# Design review: a nanobody against a Bauldia litoralis UPF0235 protein

The target is the UPF0235 protein SAMN02982931_00507 from Bauldia litoralis, or possibly one domain of it. The site spans several strands and their neighboring loops, and is rich in arginine. Every structure and binding outcome here is a computer prediction, not a measurement.

Target sequence: MARCFRVETGAVTVAVRLTPKASRNAMDGVAALSDGRPVAVARVTTPPADGAANKALSLLLAKTFKVPKSAVSIVSGHTSRLKQVRIEGDPDALSEIIAAWPVLS

Starting nanobody: QVQLQESGGGLVQPGGSLRLSCAASGRTDNIDAMSWFRQAPGKEREFVATALVDDDWEFYADSVQGRFTVSRDNAKNTVYLQMNSLKPEDTAVYYCAITENDPYSDDIAYWGQGTQVTVSS

Here is the predicted structure of the unmutated complex.
Amino acid sequence: MARCFRVETGAVTVAVRLTPKASRNAMDGVAALSDGRPVAVARVTTPPADGAANKALSLLLAKTFKVPKSAVSIVSGHTSRLKQVRIEGDPDALSEIIAAWPVLS
Amino acid sequence: QVQLQESGGGLVQPGGSLRLSCAASGRTDNIDAMSWFRQAPGKEREFVATALVDDDWEFYADSVQGRFTVSRDNAKNTVYLQMNSLKPEDTAVYYCAITENDPYSDDIAYWGQGTQVTVSS
Repeated sequence: MARCFRVETGAVTVAVRLTPKASRNAMDGVAALSDGRPVAVARVTTPPADGAANKALSLLLAKTFKVPKSAVSIVSGHTSRLKQVRIEGDPDALSEIIAAWPVLS
Repeated sequence: QVQLQESGGGLVQPGGSLRLSCAASGRTDNIDAMSWFRQAPGKEREFVATALVDDDWEFYADSVQGRFTVSRDNAKNTVYLQMNSLKPEDTAVYYCAITENDPYSDDIAYWGQGTQVTVSS
């Protein structure tokens, strides 16, 4: 499976599939979408309205990647369940965290 | 409603090249990604390549990586598939597909009619 992230100078950008209104906040793993793209699968409890799901996702990712909340920004897909999220930090360390995630079927 | 029209298919010898095009028309202002799939006789339709509309990020199936290149012209709402070093195993009907921006769905929203690619000696 191709990577769900792209390495940049001082950052990674992760393709994320976000499920709002879930029972809890969680990063589930990596899966392939219907269009074949690999994504990080995330769940948040908030509805998508007023950017609440985006804020919950940013907090979840900051905790997951062990970076400050300010290091996480949604760079595309603000109103879509399919998002690109930029995470500032050491790309090797960030990539290792993603590599440990389970591949979902 | 979005309509997709593929073109550029045909008969080619192994090792040859083809370039497929897919033009989107209608309501095209909500497209997230444009994709190529293919279906060989007796097989399930399989992913080939995807190009994101708002980013230079492309994804490829392992079987075509390094041989196929997906690209897009956002002004024309058109996606292309440059297929090089073609093999008989690439013989299939090639379909264009669209994913739309939606907070609740990541399913393929629209499919094209398909264009036949035949790689044979």

Residues are numbered sequentially along each chain, not by an antibody scheme. Edits always refer to the binder.

## S35R + Y104W

The binder's Ser35, in CDR1, grazes target Asp35. Its Tyr104, in CDR3, rests on target Pro48 and makes a backbone hydrogen bond to Arg81. If both edits are made, predicted binding is far poorer than for the starting design. The mutant finds no reliable pose. Both side chains grow, so crowding is plausible, but neither can be singled out.

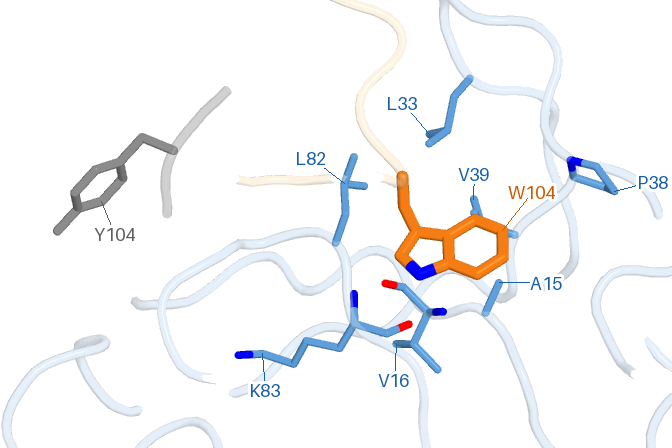
Y104W overlaid on the earlier pose near target Leu33, Pro38 and Leu82, with the old side chain gray, the new one orange and the target blue. Throughout, dashed lines are the polar contacts of just the one model drawn; the text follows the consensus of the predictions, so the two can differ.

## S35P

This edit changes the binder's Ser35 alone, at its light contact with target Asp35. The predicted outcome is a steep decline, with no dependable pose. So faint a contact hardly explains the loss. Proline lacks a backbone NH and may distort the nanobody's strand here.

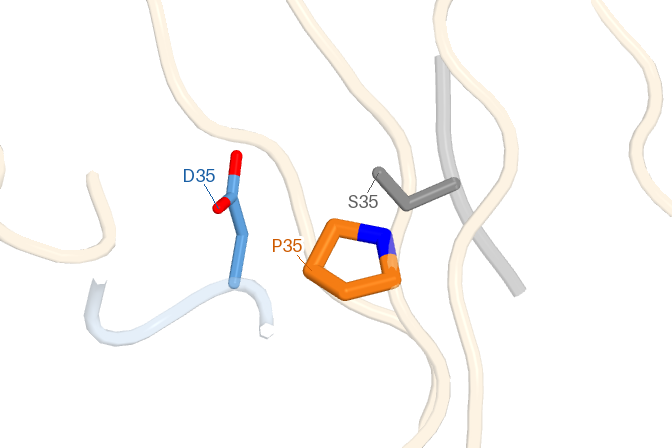
S35P beside target Asp35.

## T99G + N101R

In CDR3, Thr99 hydrogen-bonds to target Asp35 and Asn101 lies against target Ser80. Introducing the pair is expected to lower binding sharply, and no convincing complex forms. Glycine removes a hydroxyl, while arginine brings positive charge toward an already basic surface. Either could be responsible.

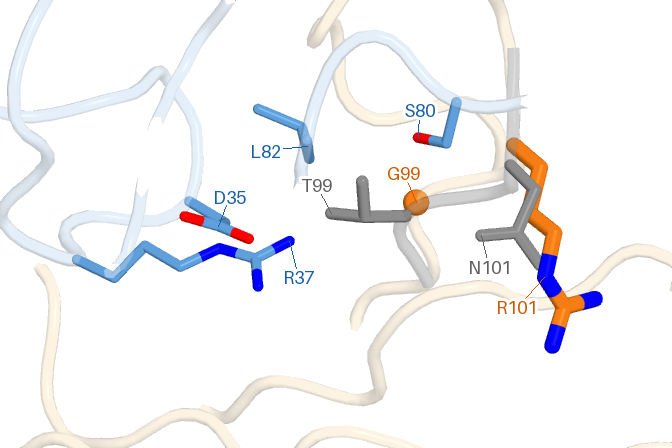
T99G + N101R with target Asp35, Arg37, Ser80 and Leu82.

## D32E

Asp32 in CDR1 forms a salt bridge with target Arg37. If it becomes glutamate, modelled binding is poorer. The bridge survives, Glu32 reaches target Leu82, and the binder's Thr50 now meets Arg37. These contacts do not explain the decline, though the longer side chain may cost more to hold in place.

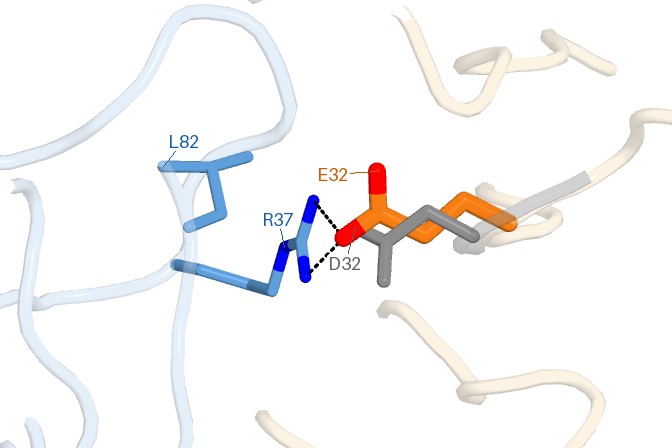
D32E with target Arg37 and Leu82.

## A33E + D102G + P103V + D106E

Ala33 in CDR1 brushes target Asp35 and Arg37. In CDR3, Asp102 pairs backbone to backbone with target Arg81, Pro103 skims the loops around target Pro48 and Ser80, and Asp106 bridges to target Arg17 and Arg81. Together the edits are predicted to weaken binding greatly, leaving no trustworthy pose. CDR3 may lose its shape, or Glu33 may repel target Asp35.

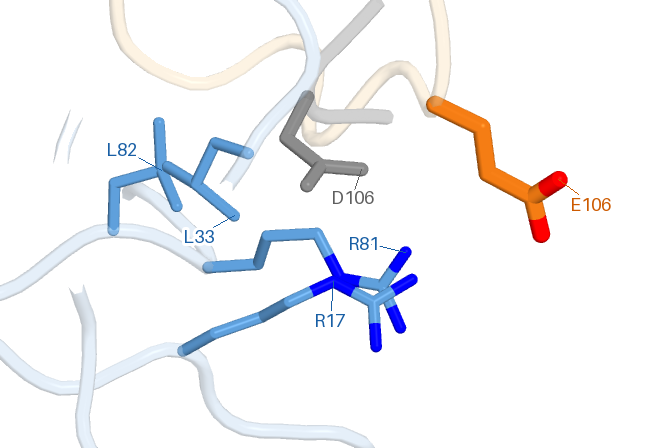
D106E overlaid on the earlier pose, with target Arg17, Leu33, Arg81 and Leu82.

## F59W

Phe59 in CDR2 sits against target Arg37 and Pro38. Introducing tryptophan raises predicted binding, and this mutant becomes the running best. Trp59 keeps both partners, and the binder's Asp106 gains a backbone hydrogen bond to target Ser34. The broader ring may cover the arginine and proline more fully.

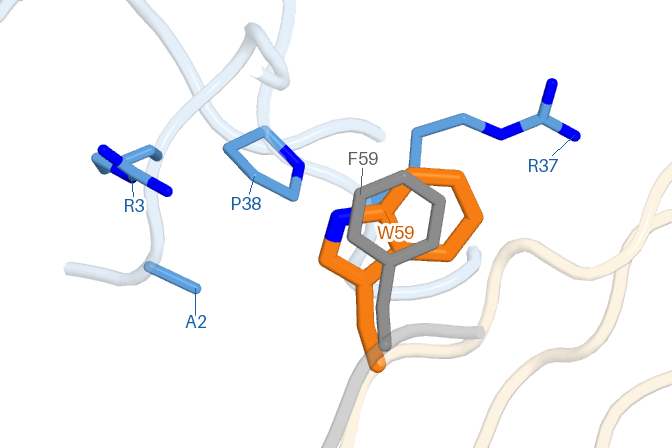
F59W with target Ala2, Arg3, Arg37 and Pro38.

## S35F + L52F

The binder's Ser35 lies at the edge of target Asp35, and Leu52 in CDR2 lightly touches target Arg37 and Gln84. If both become phenylalanine, binding is likely to be much poorer. The pose becomes uncertain, perhaps because there is too little room for one or both rings.

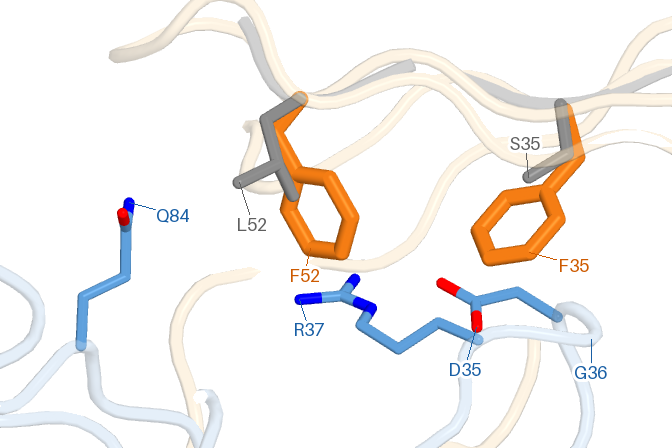
S35F + L52F overlaid on the earlier pose, with target Asp35, Gly36, Arg37 and Gln84.

## S35K + D55L

Here Ser35, still just touching target Asp35, changes along with Asp55 in CDR2, which bridges to target Arg6 and hydrogen-bonds to Gln84. The computed outcome is a large decline, without a credible pose. Leucine can make neither polar bond, and lysine may not fit at position 35, however attractive the nearby target acid looks.

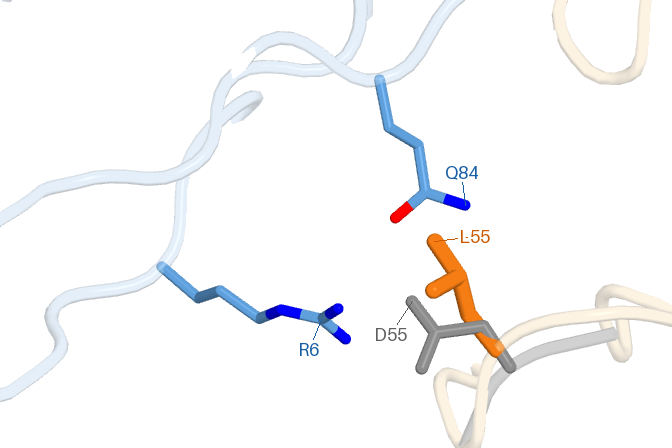
D55L overlaid on the earlier pose, with target Arg6 and Gln84.

## E100L

Glu100 in CDR3 has no lasting contact with the target. Introducing leucine leaves predicted binding about the same, and the running best stands. Leu100 only brushes target Ser80, which suggests a tolerant position at the margin of the interface.

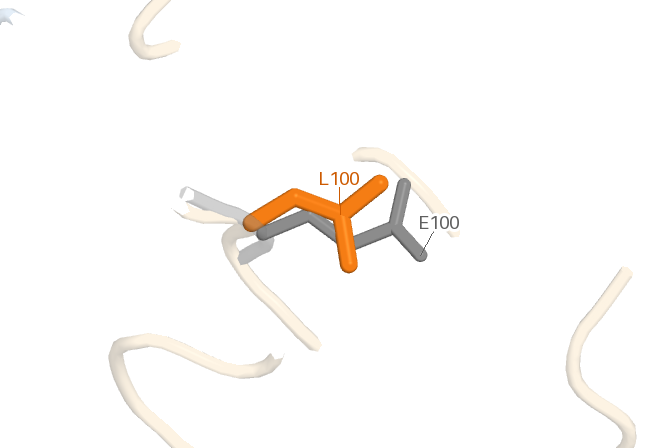
E100L, with no target residue near enough to draw.

## D54S + P103Y

Asp54 in CDR2 makes no steady target contact, while Pro103 in CDR3 rests on target Pro48. If both edits are made, binding is likely to be better, and the mutant takes over as running best.

Tyr103 nestles among target Pro20, Pro48, Ala53, Thr79, Ser80, Arg81 and Lys83, and hydrogen-bonds to target Asn54 and Lys83. The binder's Ser54 grazes target Ser76 and Gln84, and its Asp106 loses the bond to Ser34. A ring with a polar tip suits this mixed pocket and probably drives the gain, although it is not tested alone.

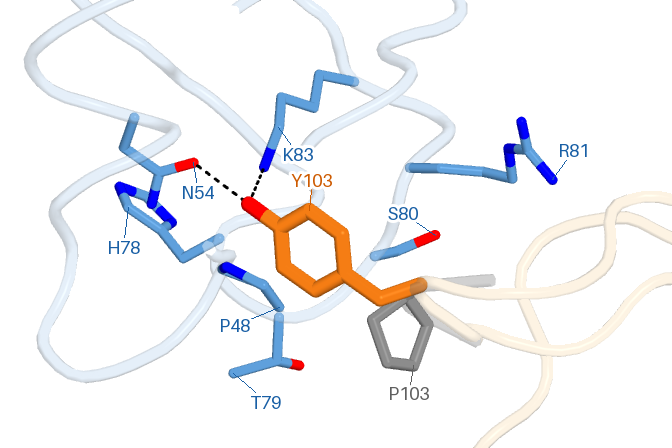
P103Y among target Pro48, Asn54, Thr79, Ser80, Arg81 and Lys83.

## S35R + T50K + Y104Q + D106E

The binder's Ser35 grazes target Asp35, and Thr50 in CDR2 hydrogen-bonds to that residue's backbone. Tyr104 has a backbone bond to target Arg81, and Asp106 bridges to target Arg17. With all four changed, predicted binding falls steeply and no pose is well supported. Long basic side chains may crowd target Asp35, but the CDR3 edits could also contribute.

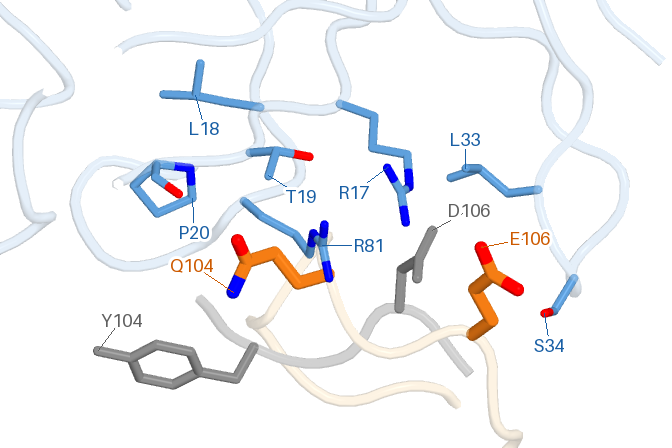
Y104Q + D106E overlaid on the earlier pose, with target Arg17, Pro20, Leu33 and Arg81.

## D55N + W59F + E100L + N101E

In CDR2, Asp55 bridges to target Arg6 and Trp59 covers target Arg37 and Pro38. In CDR3, Glu100 is free of the target and Asn101 meets its Ser80. Introducing these edits improves computed binding, and all are carried forward.

Asn55 hydrogen-bonds to target Gln84 instead, Phe59 and Glu101 keep the old partners, and Leu100 skims Ser80. Elsewhere the binder's Leu52 settles on target Arg37 and its Ser54 bonds to target Ser76, while its Phe37 and Trp57 lose target Asp35 and Ala15, respectively. No single edit can take the credit, but the Arg6 salt bridge and the tryptophan at 59 both appear dispensable.

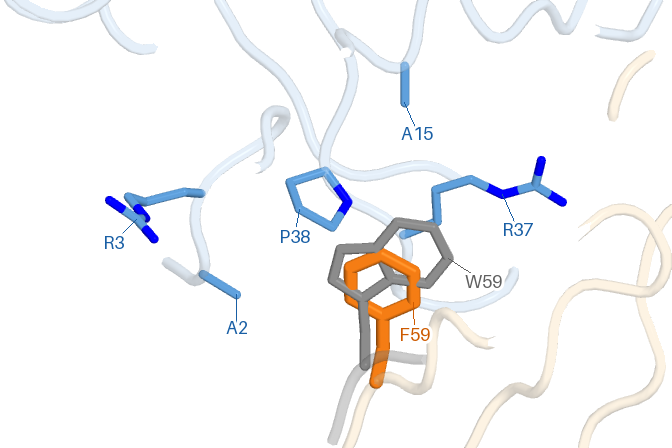
W59F with target Ala2, Arg3, Ala15, Arg37 and Pro38.

## S54H + E101Q

The binder's Ser54 hydrogen-bonds to target Ser76, and its Glu101 lies against target Ser80. If both edits are made, modelled binding is better, giving a new running best. His54 leans on Ser76 and Gln101 stays on Ser80. The binder's Asp106 packs less closely on target Arg17 but keeps the salt bridge. The gain may come from the ring's larger surface, the removal of a charge, or both.

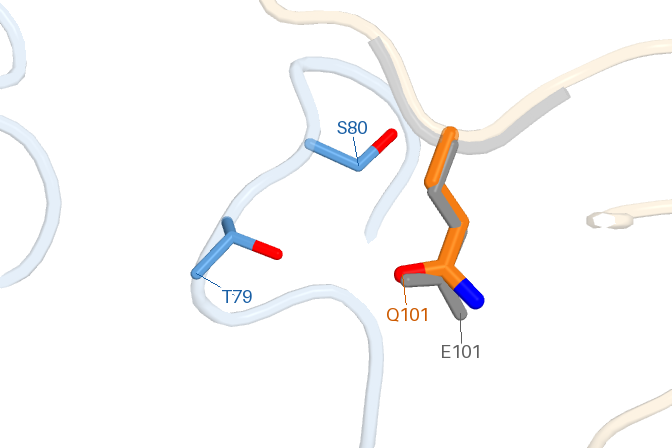
E101Q beside target Thr79 and Ser80.

## Y103G + D106S

Tyr103 fills the pocket between target Pro48 and Lys83, and Asp106 forms salt bridges with target Arg17 and Arg81. The predicted outcome of replacing both is a large decline. Gly103 offers only a backbone bond to Arg81, and Ser106 touches target Leu33. The binder's Asp107 gains a bond to target Ser34, but its Asp32, His54 and Asp102 each lose a contact. Emptying the pocket and breaking the bridges probably both matter, in unknown shares.

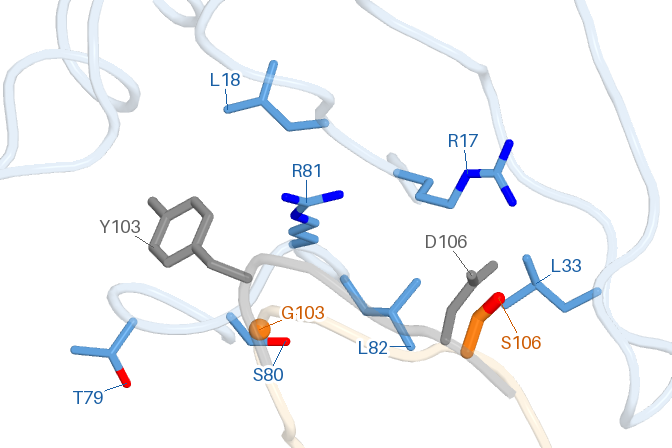
Y103G + D106S with target Arg17, Leu33, Ser80, Arg81 and Leu82.

## H54D

The binder's His54 rests on target Ser76. Introducing aspartate, the starting residue, lowers predicted binding. Asp54 hydrogen-bonds to Ser76, and the binder's Trp57 regains target Ala15. As with serine earlier, a small hydrogen-bonding side chain comes out behind, suggesting that the ring's packing is worth more here.

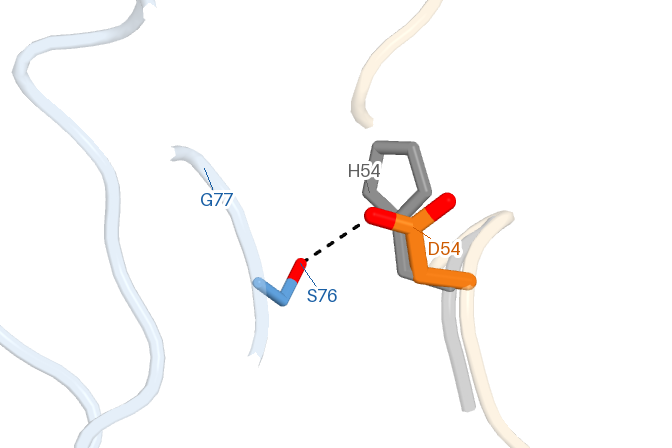
H54D beside target Ser76 and Gly77.

## T99A

Thr99 in CDR3 hydrogen-bonds to target Asp35. If it becomes alanine, binding is likely to be far poorer. Ala99 only grazes target Asp35 and Arg37. The binder's Ile108 also loses target Ser34 and Asp35, and its Asp32 loses target Leu82. The threonine appears to anchor this target loop, consistent with the earlier decline in the mutant carrying T99G.

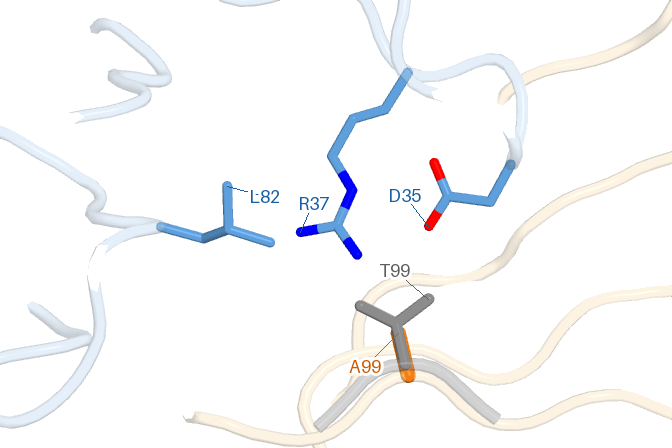
T99A with target Asp35, Arg37 and Leu82.

## L52V

Leu52 in CDR2 lies against target Arg37. The computed outcome with valine is essentially no change, and the edit is not kept. Val52 only skims target Arg37 and Gln84, but the binder's Thr50 now meets Arg37 and its Asp106 meets target Leu33, perhaps making up the difference.

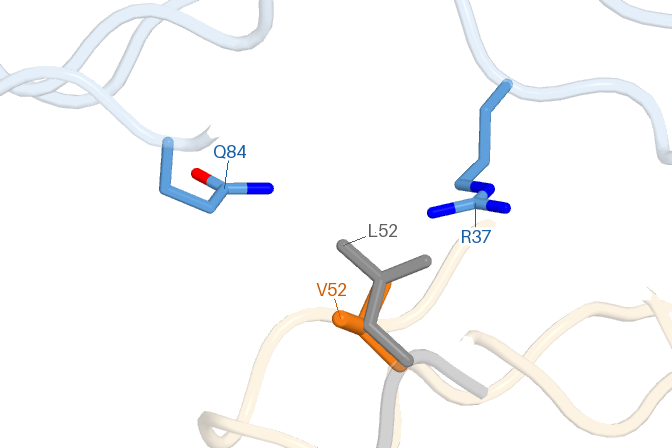
L52V with target Arg37 and Gln84.

## The resulting design

The overall best is the mutant reached with S54H + E101Q. It differs from the start by D54H + D55N + E100L + N101Q + P103Y. Its predicted binding is far better than the start's, and its interface is modelled with confidence.

Final nanobody: QVQLQESGGGLVQPGGSLRLSCAASGRTDNIDAMSWFRQAPGKEREFVATALVHNDWEFYADSVQGRFTVSRDNAKNTVYLQMNSLKPEDTAVYYCAITLQDYYSDDIAYWGQGTQVTVSS

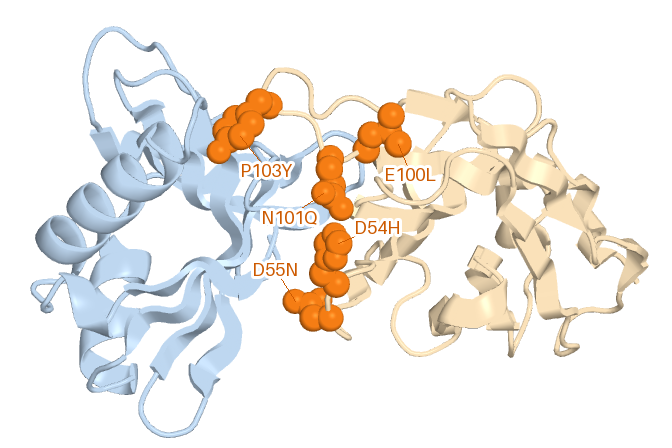
The whole final complex, with the target pale blue, the binder pale orange and side chains that differ from the start as orange spheres.

## What this target wants

The predictions favor a close, polar fit around target Asp35, with hydrogen bonds from binder Thr99 and Thr50 and packing from Phe47 and Ile108. Thr99 has the clearest support from a single edit. They also favor short acids opposite the target's arginines: Asp32 at Arg37, and Asp106 at Arg17 and Arg81, though position 106 is never changed alone.

Rings supply much of the remaining interface. Binder Tyr103 fills the pocket by target Pro48, Asn54 and Lys83, while its neighbors Asp102 and Tyr104 hold Arg81 through backbone bonds. Binder His54 covers target Ser76, the untested Trp57 lies across target Phe5, Arg6, Thr13 and Gln84, and phenylalanine or tryptophan at 59 covers target Arg37 and Pro38. Neutral amides serve at binder positions 55 and 101, while 52 accepts leucine or valine and 100 accepts glutamate or leucine.

The predictions argue against removing the hydroxyl at 99, lengthening Asp32, returning to aspartate at 54, or stripping 103 and 106 together. They also favor leaving the binder's Ser35 alone: every mutant that replaces it loses a reliable pose, although only proline is tested by itself.